Substitutions in a nanobody against a nuclease

The target is a nuclease, or possibly one domain of it: MYEYKIKEVVQTVDGDTVDVILDLGFNMFKKERIRLNGIDAPESRTLDTEEKMFGLEAKEFLGRRMAECQNLWVATEKDGKYGRMLGDIWCGAICINEEMVKRGYAWKYDGGKKTKNFDTLRALRVKS

The starting binder is a nanobody, numbered sequentially along its chain: EVQLVESGGGLVQPGGSLRLSCAASGFSVDDYTMSWVRQAPGKGLEWIGRITFAGSTNYNPSLKSLVTISRDNSKNTLYLQMNSLRAEDTATYYCARAGSFKTEGLGIWGQGTTVTVSS

All structures and binding changes described here are computed predictions, not laboratory observations.

We begin with N58→A + T103→N, in the binder's CDR2 and CDR3 loops. The starting design has no reliable placement on the target, so we cannot say what either residue touches. Predicted binding is weaker. The variant cannot be placed either, so contacts offer no explanation. The starting design remains the template, the best design so far, on which the next step builds.

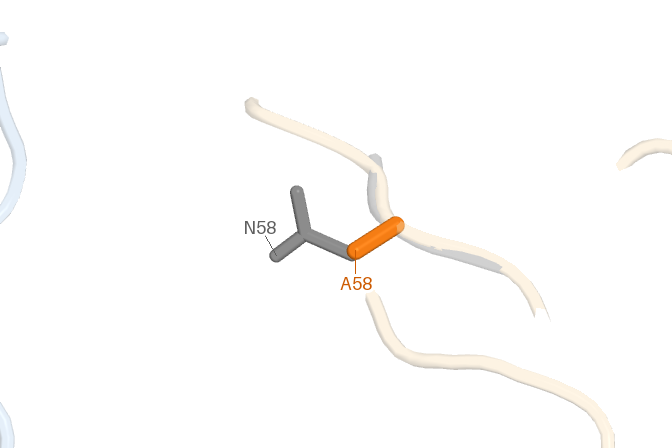
N58→A, with the old binder overlaid on the new pose, shows the old side chain in gray and the new in orange, while target residues, blue elsewhere, are too distant to appear. In every panel, a dashed line is a polar contact in that particular model; the text counts only contacts that most of the models share.

Next comes N58→K + K102→N, which moves a positive charge from CDR3 to CDR2, again at positions with no known partners. The pair is predicted to be damaging, and we still have no dependable pose to tell us why.

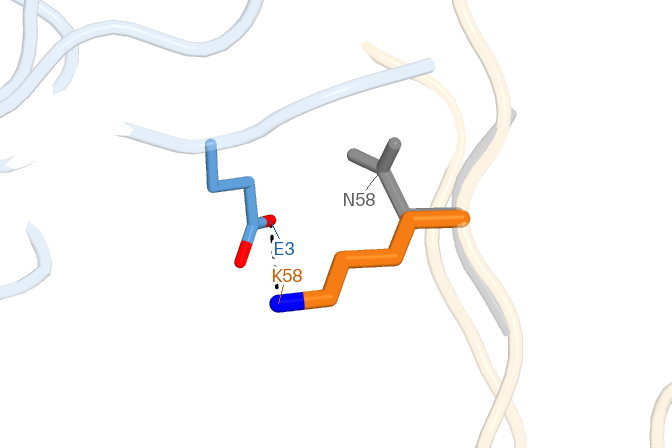
N58→K near target E3, with the old binder overlaid on the new pose.

With A54→S + N58→A + S100→P, the unplaced template gains a hydroxyl, loses an amide and takes a proline into CDR3. Predicted binding is weaker, for reasons the uncertain structure cannot reveal, and the template stands.

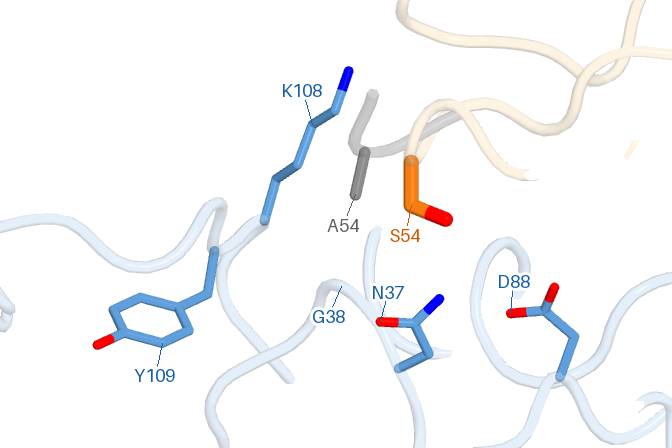
A54→S beside target N37, G38 and D88.

Now take A54→Y + N58→R, which enlarges two CDR2 residues whose contacts are unknown. This step is predicted to be advantageous and becomes the template. A credible pose appears, in which binder Y54 hydrogen-bonds to target N37 and D88 and rests against N37 and G38. Binder R58 forms a salt bridge with target E77 and leans on M1. Tyrosine plausibly suits this spot because its ring can lie close to a glycine while its hydroxyl finds polar partners, and arginine complements the acid. The substitutions arrive together, so neither takes sole credit.

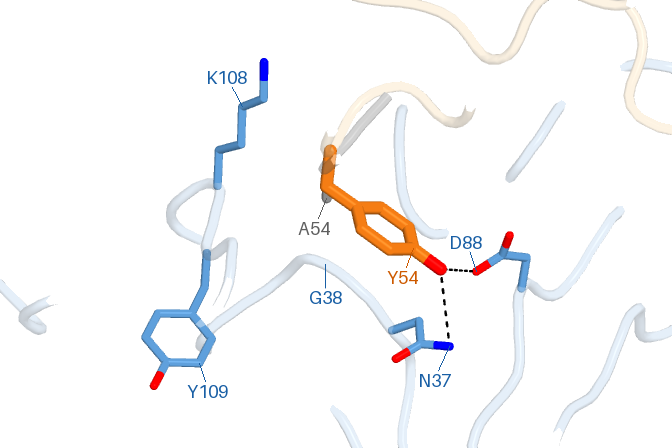
A54→Y beside target N37, G38 and D88.

Consider T33→V + K102→S. Binder T33, in CDR1, lies against target W90 and hydrogen-bonds to E98 through both backbone and side chain, while binder K102 contacts target E3. Predicted binding is much weaker, and the pose becomes unreliable. Valine has nearly the shape of threonine but no hydroxyl, so the bond to E98 may matter, although losing the lysine could contribute.

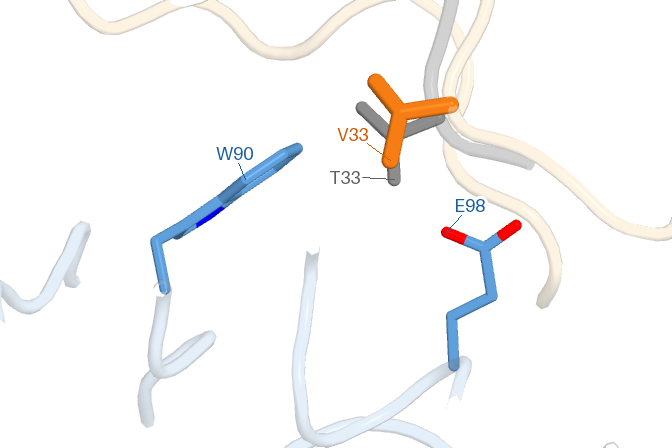
T33→V with target W90 and E98.

The next step is D30→T + Y54→F + E104→D. Binder D30 holds target K108 by a salt bridge and a backbone hydrogen bond, Y54 bonds to target N37 and D88, and E104 only grazes the target around W73 and A93. The combination is predicted to be severely damaging, leaving no convincing pose. Phenylalanine keeps the ring without the hydroxyl, and threonine has no charge, so lost polar interactions are a likely cause.

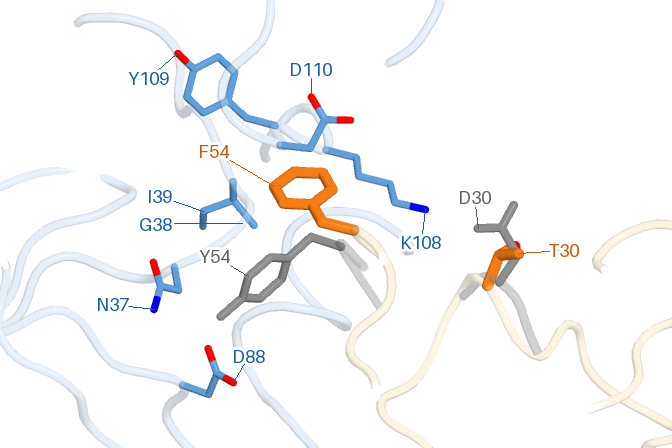
Y54→F + D30→T, overlaid on the template's pose, near target N37, D88 and K108.

In Y54→S + K102→R, we replace the tyrosine lying on target N37 and G38 and the lysine touching target E3. Predicted binding is far weaker, and the placement is uncertain. Serine offers a hydroxyl, but it is probably too short to reach the same partners and has no ring to cover the surface.

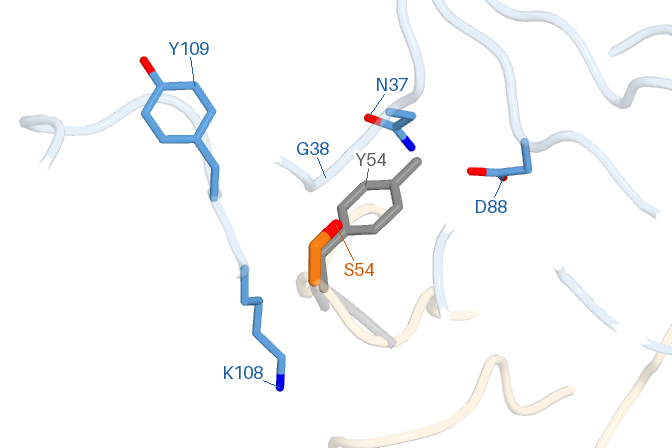
Y54→S with target N37, G38 and D88.

Y54→N + R58→N + R97→H changes that same tyrosine, the arginine paired with target E77, and a CDR3 arginine with no lasting target contact. It is predicted to be highly damaging, with no trustworthy pose. Asparagine can form hydrogen bonds, but presumably replaces neither a broad ring nor a long, charged side chain.

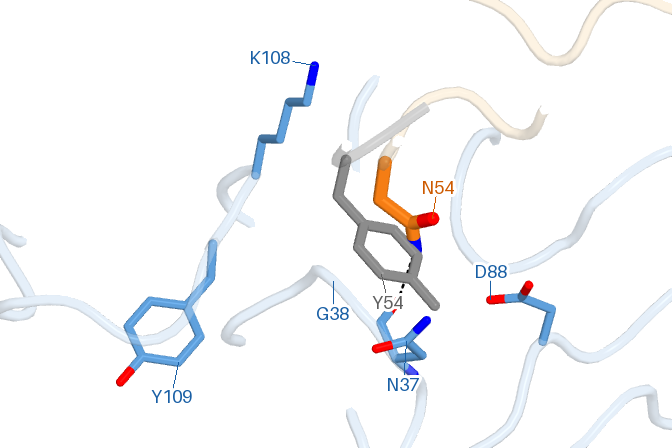
Y54→N with target N37, G38 and D88.

What about T52→N + R97→G? Binder T52 only brushes target D88, and R97 has no regular partner on the target. Predicted binding is much weaker, and the binder no longer settles in place. Direct contacts do not explain this. Perhaps the arginine supports the shape of CDR3, though it is never changed alone.

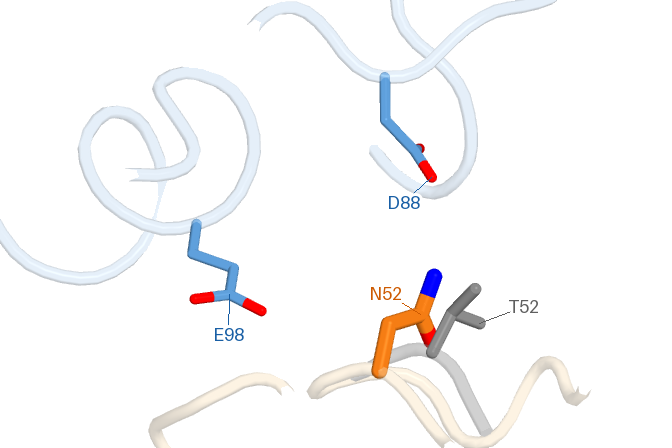
T52→N near target D88 and E98.

We turn to D31→K + A98→K + G99→N. Binder D31 forms a salt bridge with the target's K102, while binder A98 and G99 lightly touch target W90, with G99 also near M1. These substitutions are predicted to be very damaging, and no clear pose survives. A lysine at 31 would face a like charge, and the larger CDR3 residues may crowd the tryptophan.

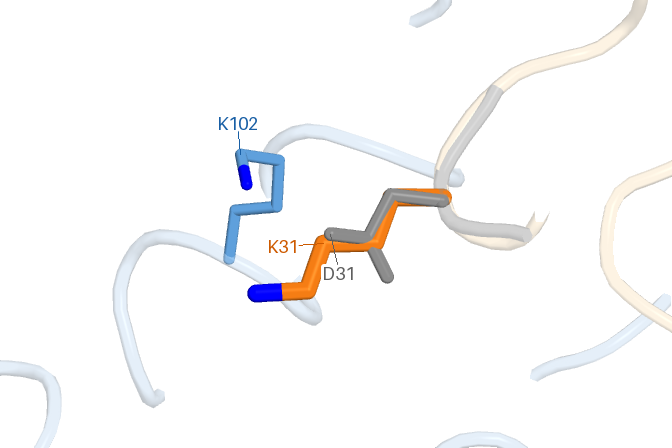
D31→K, overlaid on the template's pose, opposite target K102.

Y54→A + R58→N + K102→R restores the original residues facing target N37, D88 and E77, and exchanges the lysine beside target E3. Predicted binding is weaker, so the template stays. A pose does persist: binder A54 touches target G38, N58 scarcely reaches E77, R102 contacts E3, and binder R50 gains a salt bridge to D88. Losing the tyrosine's hydrogen bonds and the E77 salt bridge probably accounts for the decline. Notice that this variant differs from the unplaced starting design only by K102→R, which hints that this arginine helps the binder settle.

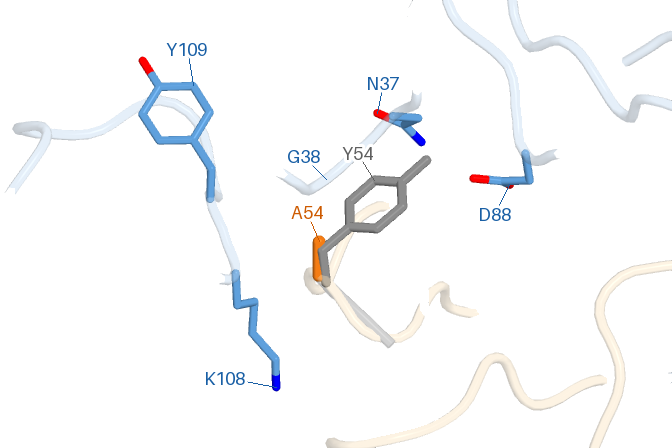
Y54→A with target N37, G38 and D88.

Next is Y54→S + R58→A + G105→L. The first two positions engage target N37, G38, D88 and E77, while the glycine has no consistent contact. Predicted binding is far weaker, with no dependable placement. Removing both the ring and the charge is a plausible reason, and the leucine's effect cannot be separated out.

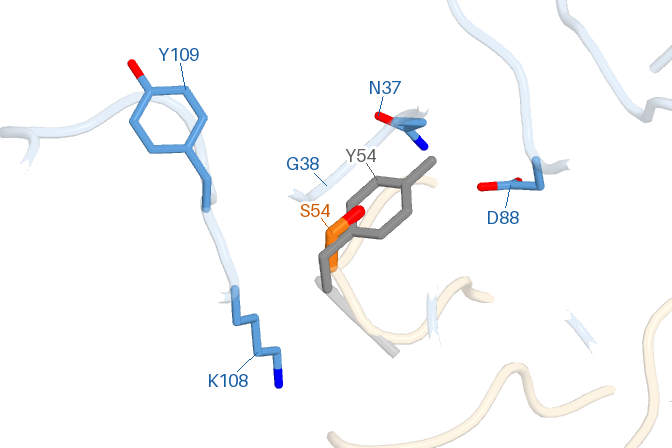
Y54→S among target N37, G38, D88, K108 and Y109.

T52→Y + F101→Y replaces a threonine that skims target D88 and a phenylalanine with no stable contact. Predicted binding is stronger, and this becomes the template. Binder Y52 hydrogen-bonds to target D88 and fits against D88, W90 and C95, while Y101 lies on the target's helical E99 and R103. The pose shifts, bringing binder R50 onto target W90 and into a salt bridge with E3, and giving binder D31 a backbone hydrogen bond to target K102. Binder Y32 and S100 let go of target E98 and E3, respectively. Broader aromatic contact probably outweighs those losses.

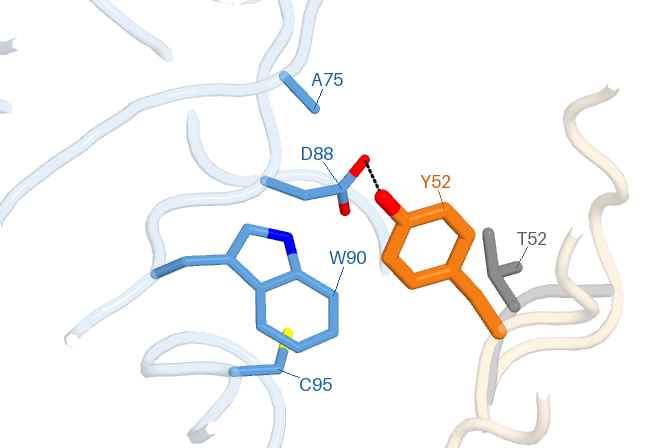
T52→Y with target A75, D88, W90 and C95.

From there we try R50→W + Y52→A + A98→G. All three old residues contact target W90, with R50 also bound to E3 and Y52 to D88. The step is predicted to be tolerated, with little change either way, and we keep the template. In a shifted pose, binder A52 loses contact and G98 retains little, but W50 covers target M1, A75, D88 and W90. Binder Y32 and S100 regain their partners, while Y101 leaves the helix and G99 loses a backbone bond to target A93. A large ring at 50 may compensate for removing one at 52.

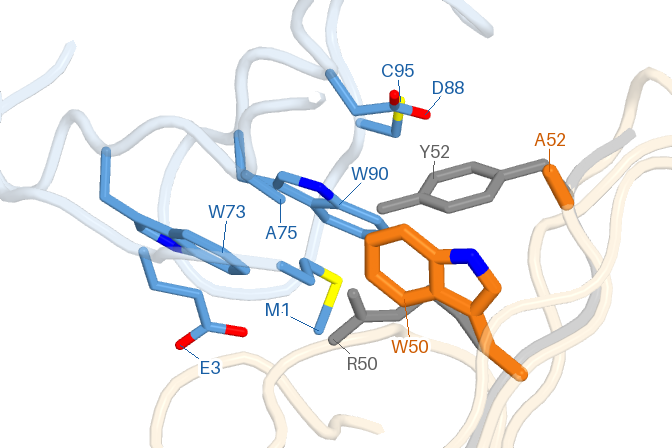
R50→W + Y52→A near target M1, A75, D88 and W90.

Y54→R + Y59→R replaces the tyrosine bound to target N37, G38 and D88, and another that just reaches target M1. This is predicted to be strongly damaging, and the pose becomes doubtful. Although target D88 is acidic, a flexible arginine may fit worse than a ring, and nearby target K108 could repel it. Position 59 may share the blame.

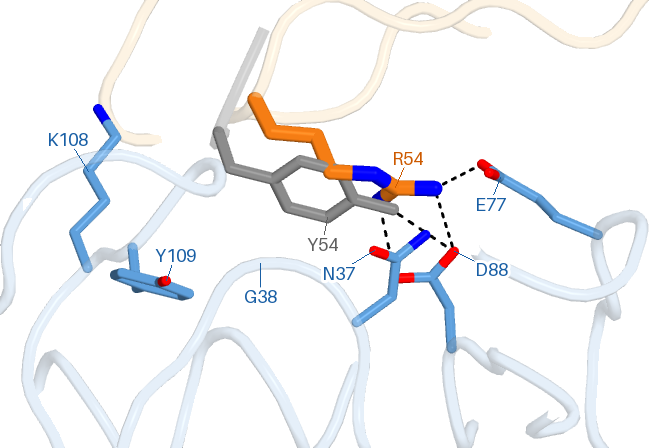
Y54→R near target N37, G38, D88 and K108.

With Y54→S + Y101→F, we alter the tyrosine at target N37 and D88 together with the one on target E99 and R103. Predicted binding is much weaker, with no secure placement. This fits the other losses of Y54, although a role for the hydroxyl at 101 remains possible.

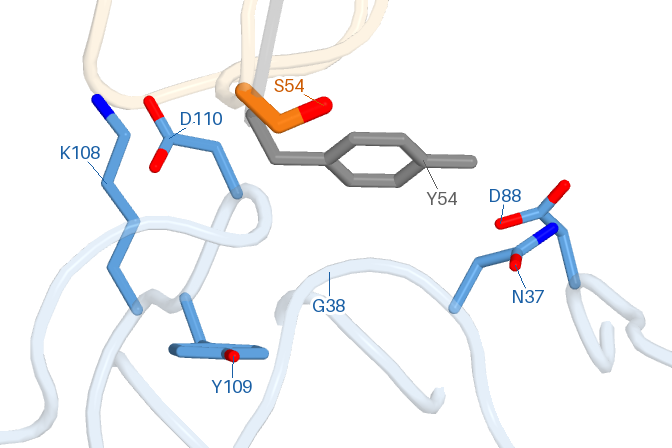
Y54→S, overlaid on the template's pose, near target N37, G38 and D88.

Now consider T57→I + K102→R + G107→V. In this template, binder T57 and K102 have no persistent target contact, and G107 only grazes target A93. The step is predicted to be highly advantageous and becomes the template. Yet binder I57 still has no steady partner, R102 just brushes target K127, and V107 remains at the edge of A93. Binder R50 loses its salt bridge to target E3, and binder R71 no longer sits close to the like charge of target K108. Relief of that repulsion, or firmer loops, may help, but the contacts do not explain so large a gain.

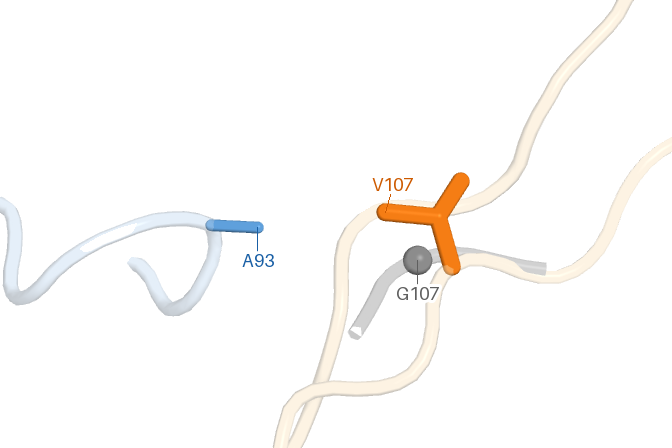
G107→V beside target A93.

That design is the best overall, with a confidently modelled interface and far stronger predicted binding than the start. It carries T52→Y + A54→Y + T57→I + N58→R + F101→Y + K102→R + G107→V.

Its sequence is: EVQLVESGGGLVQPGGSLRLSCAASGFSVDDYTMSWVRQAPGKGLEWIGRIYFYGSIRYNPSLKSLVTISRDNSKNTLYLQMNSLRAEDTATYYCARAGSYRTEGLVIWGQGTTVTVSS

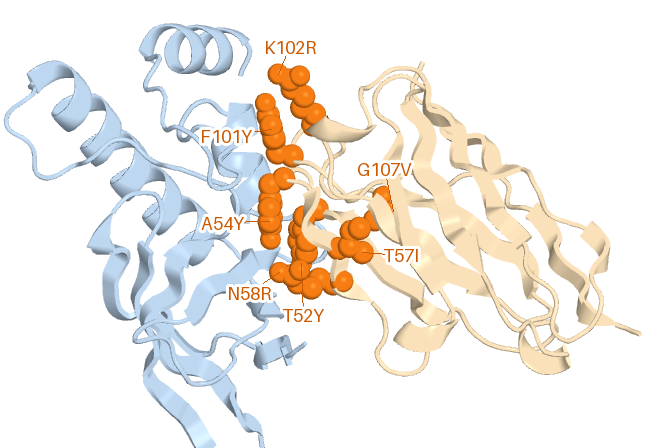
The final complex, with the target in pale blue, the binder in pale orange and side chains that differ from the start as orange spheres.

So what does this target want? The predictions favor an aromatic CDR2 that can also form hydrogen bonds. Binder Y54 serves target N37, G38 and D88, and binder F53 lies against target I39, N97, E98 and K108. Binder Y52 covers target D88, W90 and C95, its hydrogen bond now going to W90, and tryptophan at 50 is a possible alternative for part of that surface.

Around this core, the predictions favor a long positive side chain at 58 for target E77, threonine at 33 for target E98 and W90, and tyrosine at 101 against the target helix. Binder D30 and D31 make backbone hydrogen bonds to target K108 and K102, while small residues at 98 and 99 fit beside target W90 and A93. Binder I57, R102 and V107 are favored as a group, for uncertain reasons.

The predictions argue most consistently against replacing Y54. They also caution against removing the hydroxyl at 33, placing a positive charge at 31, enlarging 98 and 99, or replacing binder R97, though each warning rests on substitutions made in combination.